# Fitting a minibinder to ribosomal protein uL22

How do you cover a patch of greasy side chains when charged groups sit all around it? That is the problem at this site on uL22, a protein of the large bacterial ribosomal subunit. Leucines and a tyrosine offer surfaces to pack against, but they lie among aspartates, glutamates and a lysine, which are costly to take out of water without a partner.

The target's sequence: MGQLRIKDKSQRDGYKPNQSIAILRYAHISPLKARLVLREIQGKDVGDALYLLAVIPKKAARIAEKVLKSVIANAEQKGLDLDRLYIKKAVADDGPILKKWIPRAHGRATMVRKRLSHITIVLEEKPEGKEEE

The starting design, a helical minibinder of 76 residues: NSLFGFLKALLKELEALLKKNLGSPKARAIIKYYYIILIIYRRMAKHPFSPKQRKRVIRYYRKAKKLVKKIKREEQ

Folding the sequences together gives this model.
């Protein structure tokens, strides 16, 4: 892993004045499945991202949609211009593994491992008004 | 009508326009404003809005109404 130096929280992605962040911890979706969906919205305008997530028929898309709606709400609360928001960062990190025992015949059980995800979406506000002058 | 009622009516208009414009490039803009207005509407149902927040809501309302008028004009 490359080292990222973050000396001041206000300079971290998601905490800058023109950004908004939402994190969903312990999401019940594997990081692999989450990343496949999140890469489709990376870099997109929030409207395009909302459209894409609405048409993708996968559980990971429903989860990502929930996080996206939360980060848009956070952006509105922060006073950002919702018209100019785009997906700066959309990532899934590995969470803990849930071990689940499934009952089988003859009193036995099979262990199933389910890795959870921590999903992060960062929105950023694009510069205003440059094209109309 | 209250601002809350205006937002509710606008959501119905946006839903109707989305149904008519599925598959067109216009659907992207309609969906964007639909969710912006929906998020604001749901927050207003749960929390009082300050005068500053209300001004922003009116701005988004006006932009969404302009989009609705533009698309309806183009349908004629």
């Amino acid at each position: 892993m490359g080292q990222l130096r973050i000396k001041d929280k206000s300079q971290r992605d998601g905490y800058k004045p023109n950004q908004s962040i939402a994190i969903l911890r312990y999401a019940h979706i594997s990081p692999l499945k989450a990343r496949l969906v999140l890469r489709e919205i990376q870099g997109k305008d929030v409207g395009d991202a909302l459209y894409l997530l609405a048409v993708i028929p996968k559980k990971a898309a429903r989860i990502a949609e929930k996080v996206l709606k939360s980060v848009i709400a956070n952006a509105e609360q922060k006073g950002l211009d919702l018209d100019r928001l785009y997906i700066k960062k959309a990532v899934a990190d590995d969470g803990p593994i849930l071990k689940k025992w499934i009952p089988r015949a003859h009193g036995r059980a099979t262990m199933v491992r389910k890795r959870l995800s921590h999903i992060t979406i960062v929105l950023e506000e694009k510069p205003e008004g440059k094209e109309e002058e | 009508n209250s601002l809350f009622g205006f937002l509710k009516a606008l959501l119905k208009e946006l839903e109707a326009l989305l149904k008519k414009n599925l598959g067109s490039p216009k659907a992207r803009a309609i969906i964007k404003y639909y969710y912006i207005i929906l998020i604001i509407y749901r927050r207003m149902a749960k929390h009082p809005f300050s005068p500053k927040q209300r001004k922003r809501v009116i701005r988004y309302y006006r932009k969404a109404k302009k989009l609705v008028k533009k698309i309806k004009r183009e349908e004629q």

Every structure and outcome here is a prediction, with no measured affinity behind it. The binder meets the target with its second and third helices, and each round makes its changes in the best design so far.

## The middle of the second helix and the target's Asp83

We begin with glutamine in place of the binder's Lys32, histidine in place of Tyr33 and phenylalanine in place of Tyr35. Here the changes lower predicted binding. Gln32 finds a hydrogen bond to the target's Asp48, but gives up the salt bridge to Asp45 and the hold on Asp83. His33 also lets go of Asp83, while Phe35 still packs against the target's Leu50 and Lys69. The lost polar contacts are the likelier cause, though the changes come together.

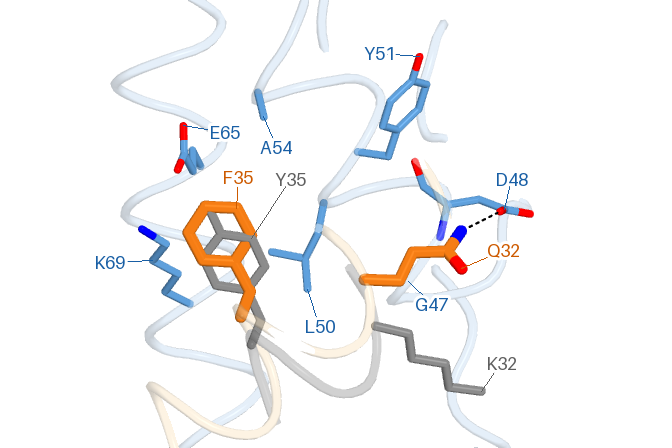
Glutamine for Lys32 and phenylalanine for Tyr35 near the target's Asp48, Leu50 and Lys69, with old side chains gray, new ones orange and target residues blue. Only one of the repeated predictions is pictured each time, with dashes for its possible hydrogen bonds; the description keeps to bonds found in a majority of the models.

Next comes tyrosine in place of Lys63, on the binder's third helix. With this variant, binding is expected to increase. The salt bridge from Lys63 to the target's Asp83 disappears, and the tyrosine makes no lasting contact. However, the binder's Lys32 now pairs with Asp83, and its Arg43 reaches the target's Gln77. Perhaps Lys63 is dispensable because another lysine can serve the same acid. Tyr63 is carried forward.

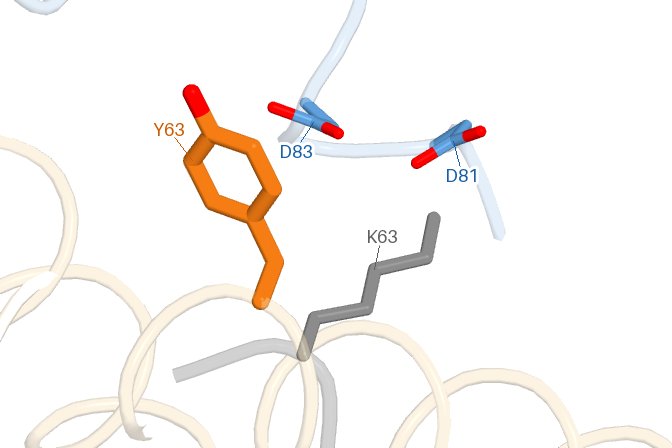
Tyrosine in place of Lys63, with the target's Asp81 and Asp83.

## Around the target's Leu50 and Tyr51

Once histidine is in place of the binder's Ile31, predicted affinity is lower. Isoleucine rests against the target's Leu50 and Tyr51, whereas histidine only grazes them. A flat, polar ring is probably a poor substitute for branched hydrocarbon on this surface.

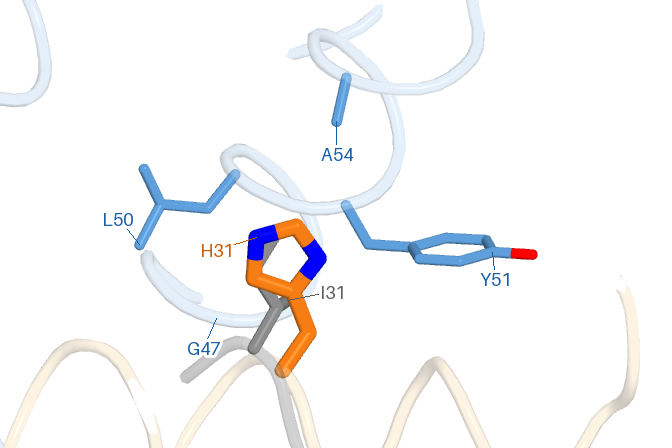
Histidine in place of Ile31, with the target's Leu50, Tyr51 and Ala54.

For alanine in place of the binder's Tyr35 and phenylalanine in place of Tyr60, the prediction is severely impaired binding, with no reliable placement of the binder. Alanine removes the ring that covers the target's Leu50 and Lys69. Phenylalanine lacks the hydroxyl of Tyr60, a residue that hydrogen-bonds to the target's Asp81 and Leu82 backbone. Either loss could matter.

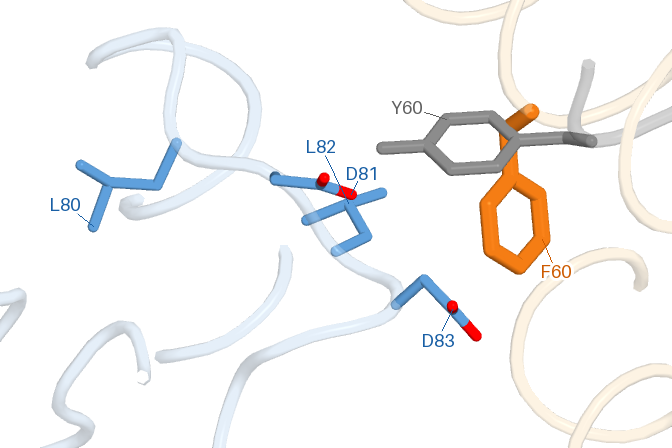
Phenylalanine in place of Tyr60, beside target residues Leu80 to Asp83.

Now take proline in place of the binder's Arg28 and arginine in place of Lys66. Here the pair raises predicted binding. Proline gives up a salt bridge to the target's Asp48 but still lies against Asp48 and Tyr51, and position 66 has no stable contact either way. The binder's Ile36 gains the target's Asp83, while Lys32 loses its salt bridge there. These contacts hardly explain the gain, though proline may steady the start of the second helix. Both changes stay.

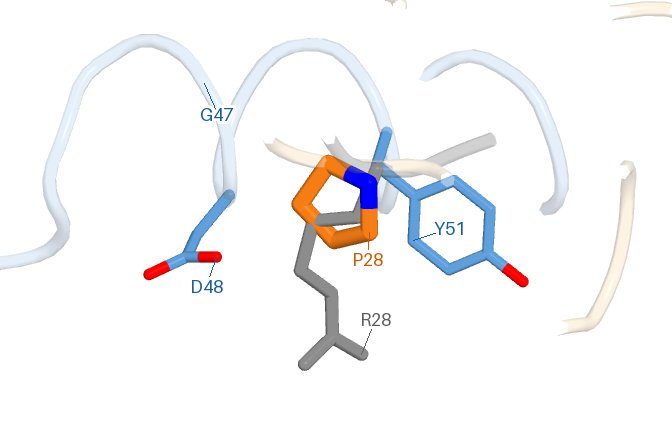
Proline in place of Arg28, with the target's Gly47, Asp48 and Tyr51.

On this new background, histidine in place of the binder's Ile31 comes up again, and binding is expected to decrease sharply. This time histidine does pack against the target's Leu50 and Tyr51, although the binder's Pro28 slips off Asp48 and its Ile36 off Asp83. The contacts leave the size of the drop unexplained, but both rounds suggest that the patch prefers a nonpolar partner.

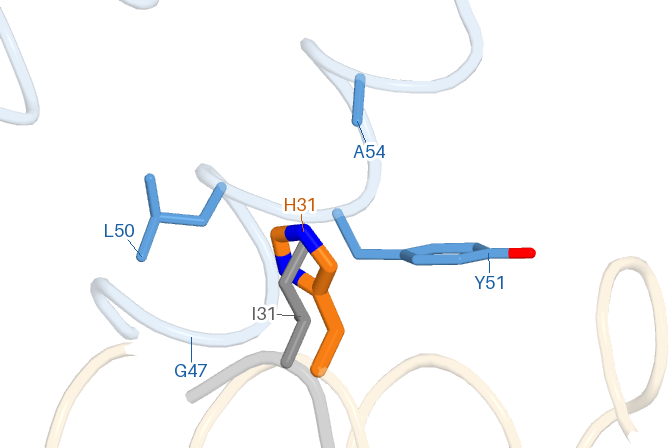
Histidine in place of Ile31, facing the target's Leu50 and Tyr51.

## Along the second helix, from the target's Tyr51 to Glu76

With phenylalanine in place of the binder's Tyr33, histidine in place of Arg43 and tryptophan in place of Phe49, predicted affinity is much lower, and the binding arrangement is uncertain. Phenylalanine cannot repeat the hydrogen bond from Tyr33 to the target's Asp83. Histidine, shorter and mostly neutral, is unlikely to replace the salt bridge from Arg43 to the target's Glu76. Tryptophan adds bulk to a loop that only brushes that acid. We cannot divide the blame.

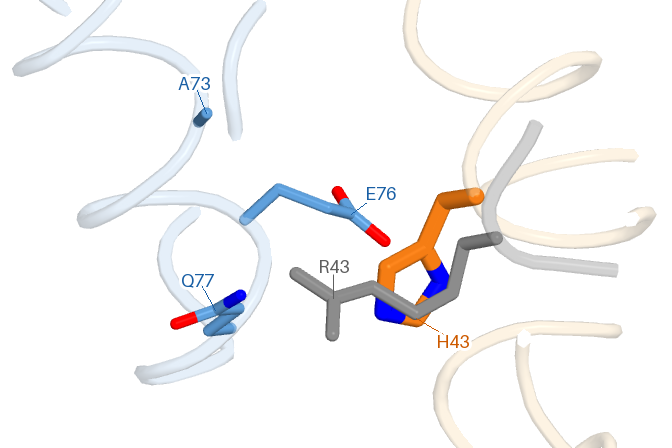
Histidine in place of Arg43, with the target's Ala73, Glu76 and Gln77.

The calculation for lysine in place of the binder's Pro28 and serine in place of Ile31 gives greatly impaired binding. Lysine only skims the target's Asp48 and Tyr51, and little serine keeps Tyr51 but loses Leu50. Farther along, the binder's Tyr35, Ile36 and Ile39 each lose some packing, as though the whole helix sits less snugly.

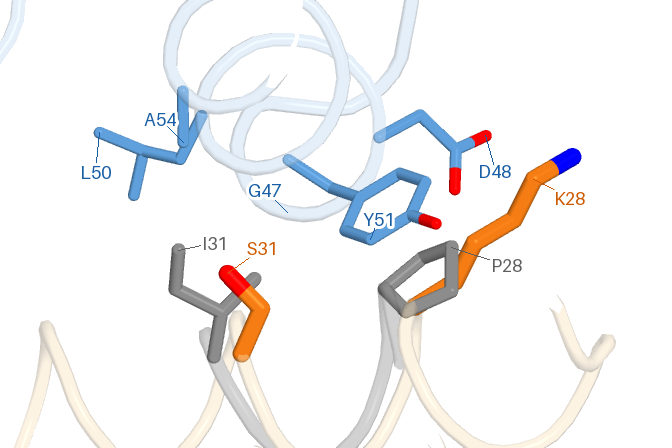
Lysine for Pro28 and serine for Ile31, with the target's Asp48, Leu50 and Tyr51.

Here asparagine in place of the binder's Tyr35 lowers predicted binding. Tyrosine spans the target's Leu50, Lys69 and Ile72 and hydrogen-bonds to the Lys69 backbone. Asparagine reaches only Leu50. Because this change comes alone, it gives us better grounds to think that the ring's size and reach matter.

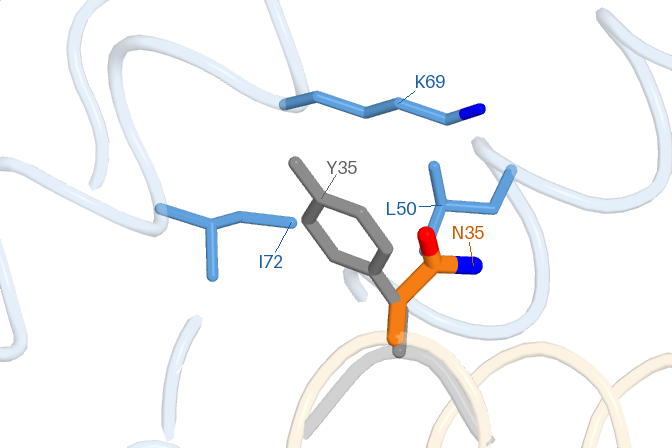
Asparagine in place of Tyr35, with the target's Leu50, Lys69 and Ile72.

Once we put isoleucine in place of the binder's Arg43, binding is expected to fall steeply. Isoleucine still touches the target's Glu76, but the salt bridge and the contact with Gln77 are gone. The binder's Arg56 picks up a salt bridge to Glu76, apparently without making up the loss. Position 43 seems to need length and positive charge.

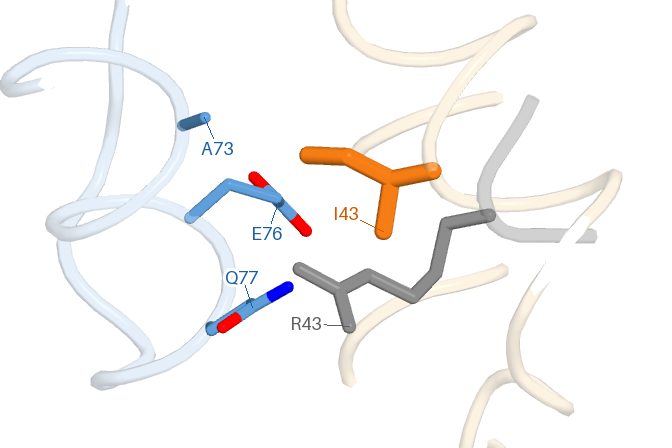
Isoleucine in place of Arg43, with the target's Ala73, Glu76 and Gln77.

With isoleucine in place of the binder's Leu22, methionine in place of Lys32 and glutamine in place of Tyr35, predicted affinity is far lower, and no dependable complex emerges. Leu22, in a loop, has only slight contact to lose. Methionine has no charge for the target's Asp45, and glutamine has no ring for Leu50, Lys69 and Ile72, so these two are the likelier suspects.

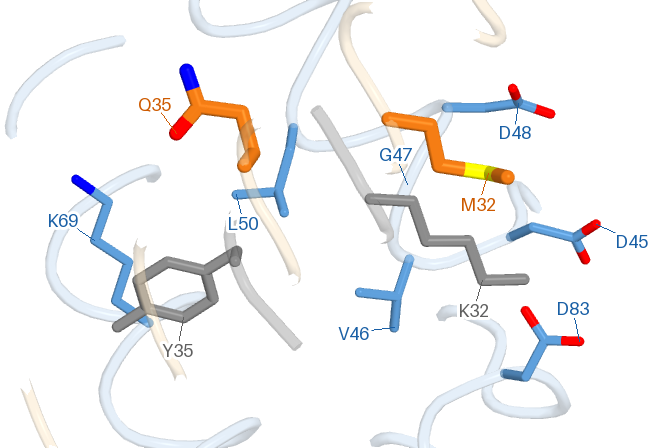
Methionine for Lys32 and glutamine for Tyr35, with the target's Asp45, Leu50, Lys69 and Asp83.

For serine in place of the binder's Ile39 and tyrosine in place of Arg43, the model gives badly impaired binding and cannot seat the binder with confidence. Serine offers little to the target's Ile72, Ala73 and Glu76, where isoleucine packs, and tyrosine cannot form the salt bridge to Glu76. Both losses may contribute.

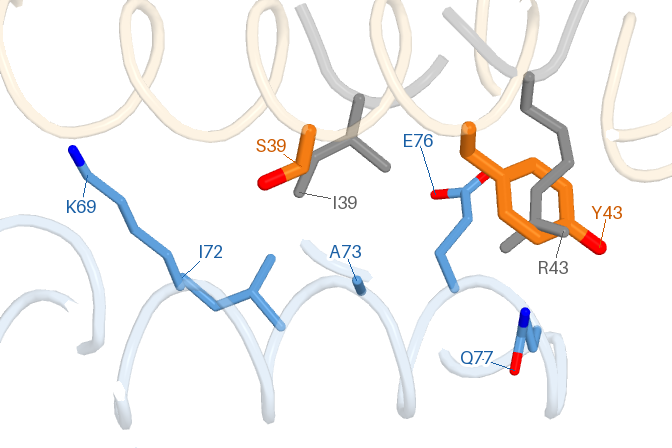
Serine for Ile39 and tyrosine for Arg43, with the target's Ile72, Ala73 and Glu76.

Here histidine in place of the binder's Ile31, together with isoleucine in place of Arg43, greatly lowers predicted binding and leaves the pose in doubt. Each change already fares poorly alone. Combined, they presumably loosen both ends of the helix, at the target's Leu50 and Tyr51 and at its Glu76.

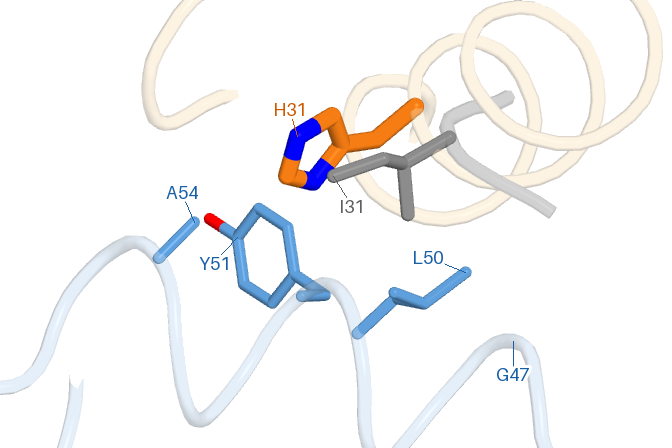
Histidine in place of Ile31, with the target's Gly47, Leu50, Tyr51 and Ala54.

## The target's Glu76 and the loop beyond it

With glutamate in place of the binder's Arg56, binding is expected to decrease. Arginine hydrogen-bonds to the backbone of the target's Gly79 and Leu80 and lies against Asp81. Glutamate keeps none of this, probably because it cannot donate to backbone carbonyls and brings negative charge toward an acid.

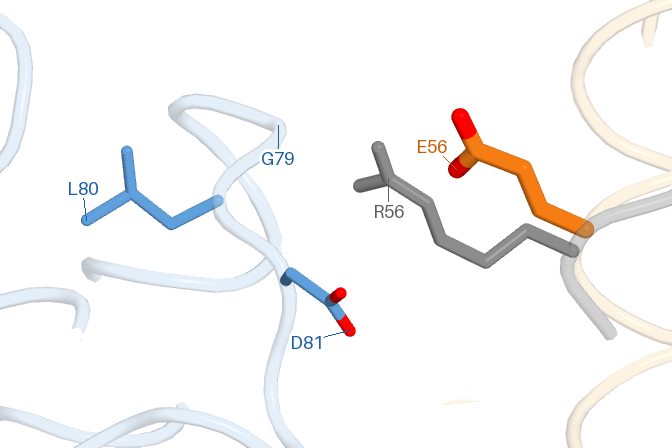
Glutamate in place of Arg56, with the target's Gly79, Leu80 and Asp81.

Once alanine is in place of the binder's Glu13, tyrosine in place of Ile40 and arginine in place of Gln53, predicted affinity is higher. None of the old residues holds a steady contact, and neither does Ala13. Tyr40, however, packs against the target's Glu76 and Leu82, and Arg53 forms a salt bridge with Glu76. The binder's Arg43 also gains hydrogen bonds to the target's Gln77 and Ala73 backbone. The interface appears to grow around Glu76, though no single change can take the credit. All three are kept.

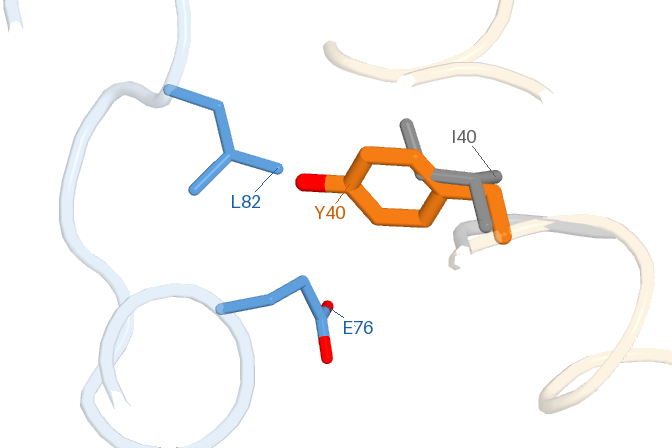
Tyrosine in place of Ile40, with the target's Glu76 and Leu82.

For isoleucine in place of the binder's Ala27, asparagine in place of Tyr40 and lysine in place of Arg59, the prediction is heavily impaired binding, without a trustworthy pose. Isoleucine may crowd the target's Tyr51, where alanine fits. Asparagine removes the ring from the target's Glu76 and Leu82, and lysine may not span Asp81 and Asp83 as arginine does. These remain guesses.

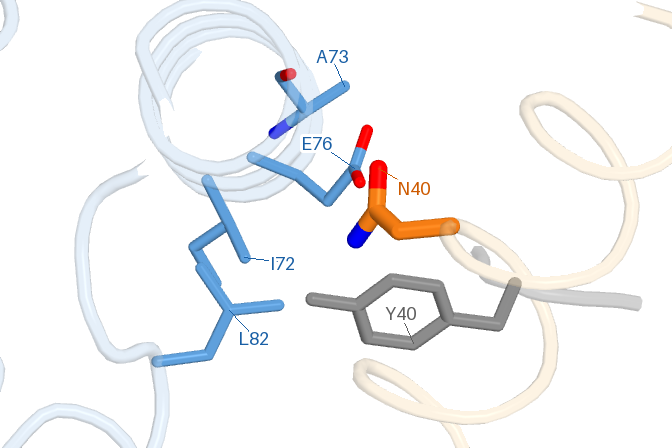
Asparagine in place of Tyr40, laid onto the earlier design's pose, with the target's Ile72, Ala73, Glu76 and Leu82.

## The interface as a whole

The best design overall carries Ala13, Pro28, Tyr40, Arg53, Tyr63 and Arg66. It is predicted to bind far better than the starting design, with a confidently modelled interface.

Its sequence: NSLFGFLKALLKALEALLKKNLGSPKAPAIIKYYYIILIYYRRMAKHPFSPKRRKRVIRYYRYAKRLVKKIKREEQ

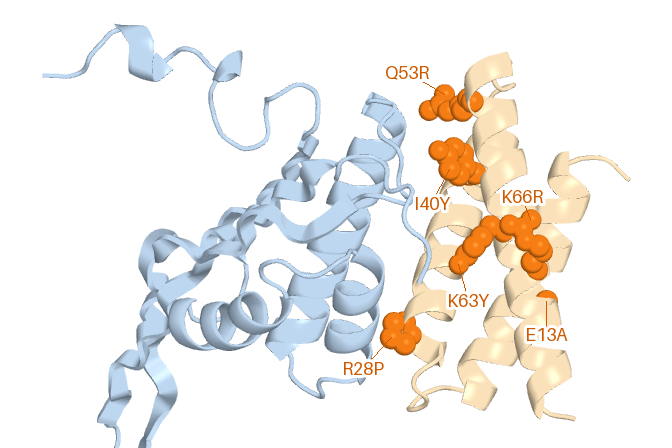
The final complex, with the target pale blue, the binder pale orange and side chains that differ from the start as orange spheres.

So what does this target want? The predictions favor a nonpolar stripe along the binder's second helix, with a branched hydrocarbon at 31 against the target's Leu50 and Tyr51 and a large ring at 35 against Leu50 and Lys69. Around it they favor long, positive side chains, with arginine at 43 for the target's Glu76 and at 56 for its loop backbone.

Support is less direct for the binder's Pro28, Ile39 and Tyr40 as packing residues, for Lys32, Arg53 and Arg59 as partners to the target's acids, and for Tyr33 and Tyr60 as hydrogen-bond donors, since these only change in groups. Some salt bridges appear expendable, as at binder positions 28 and 63. What the predictions advise against is small or polar residues in the stripe, a neutral residue at 43, and negative charge facing the target's acidic loop.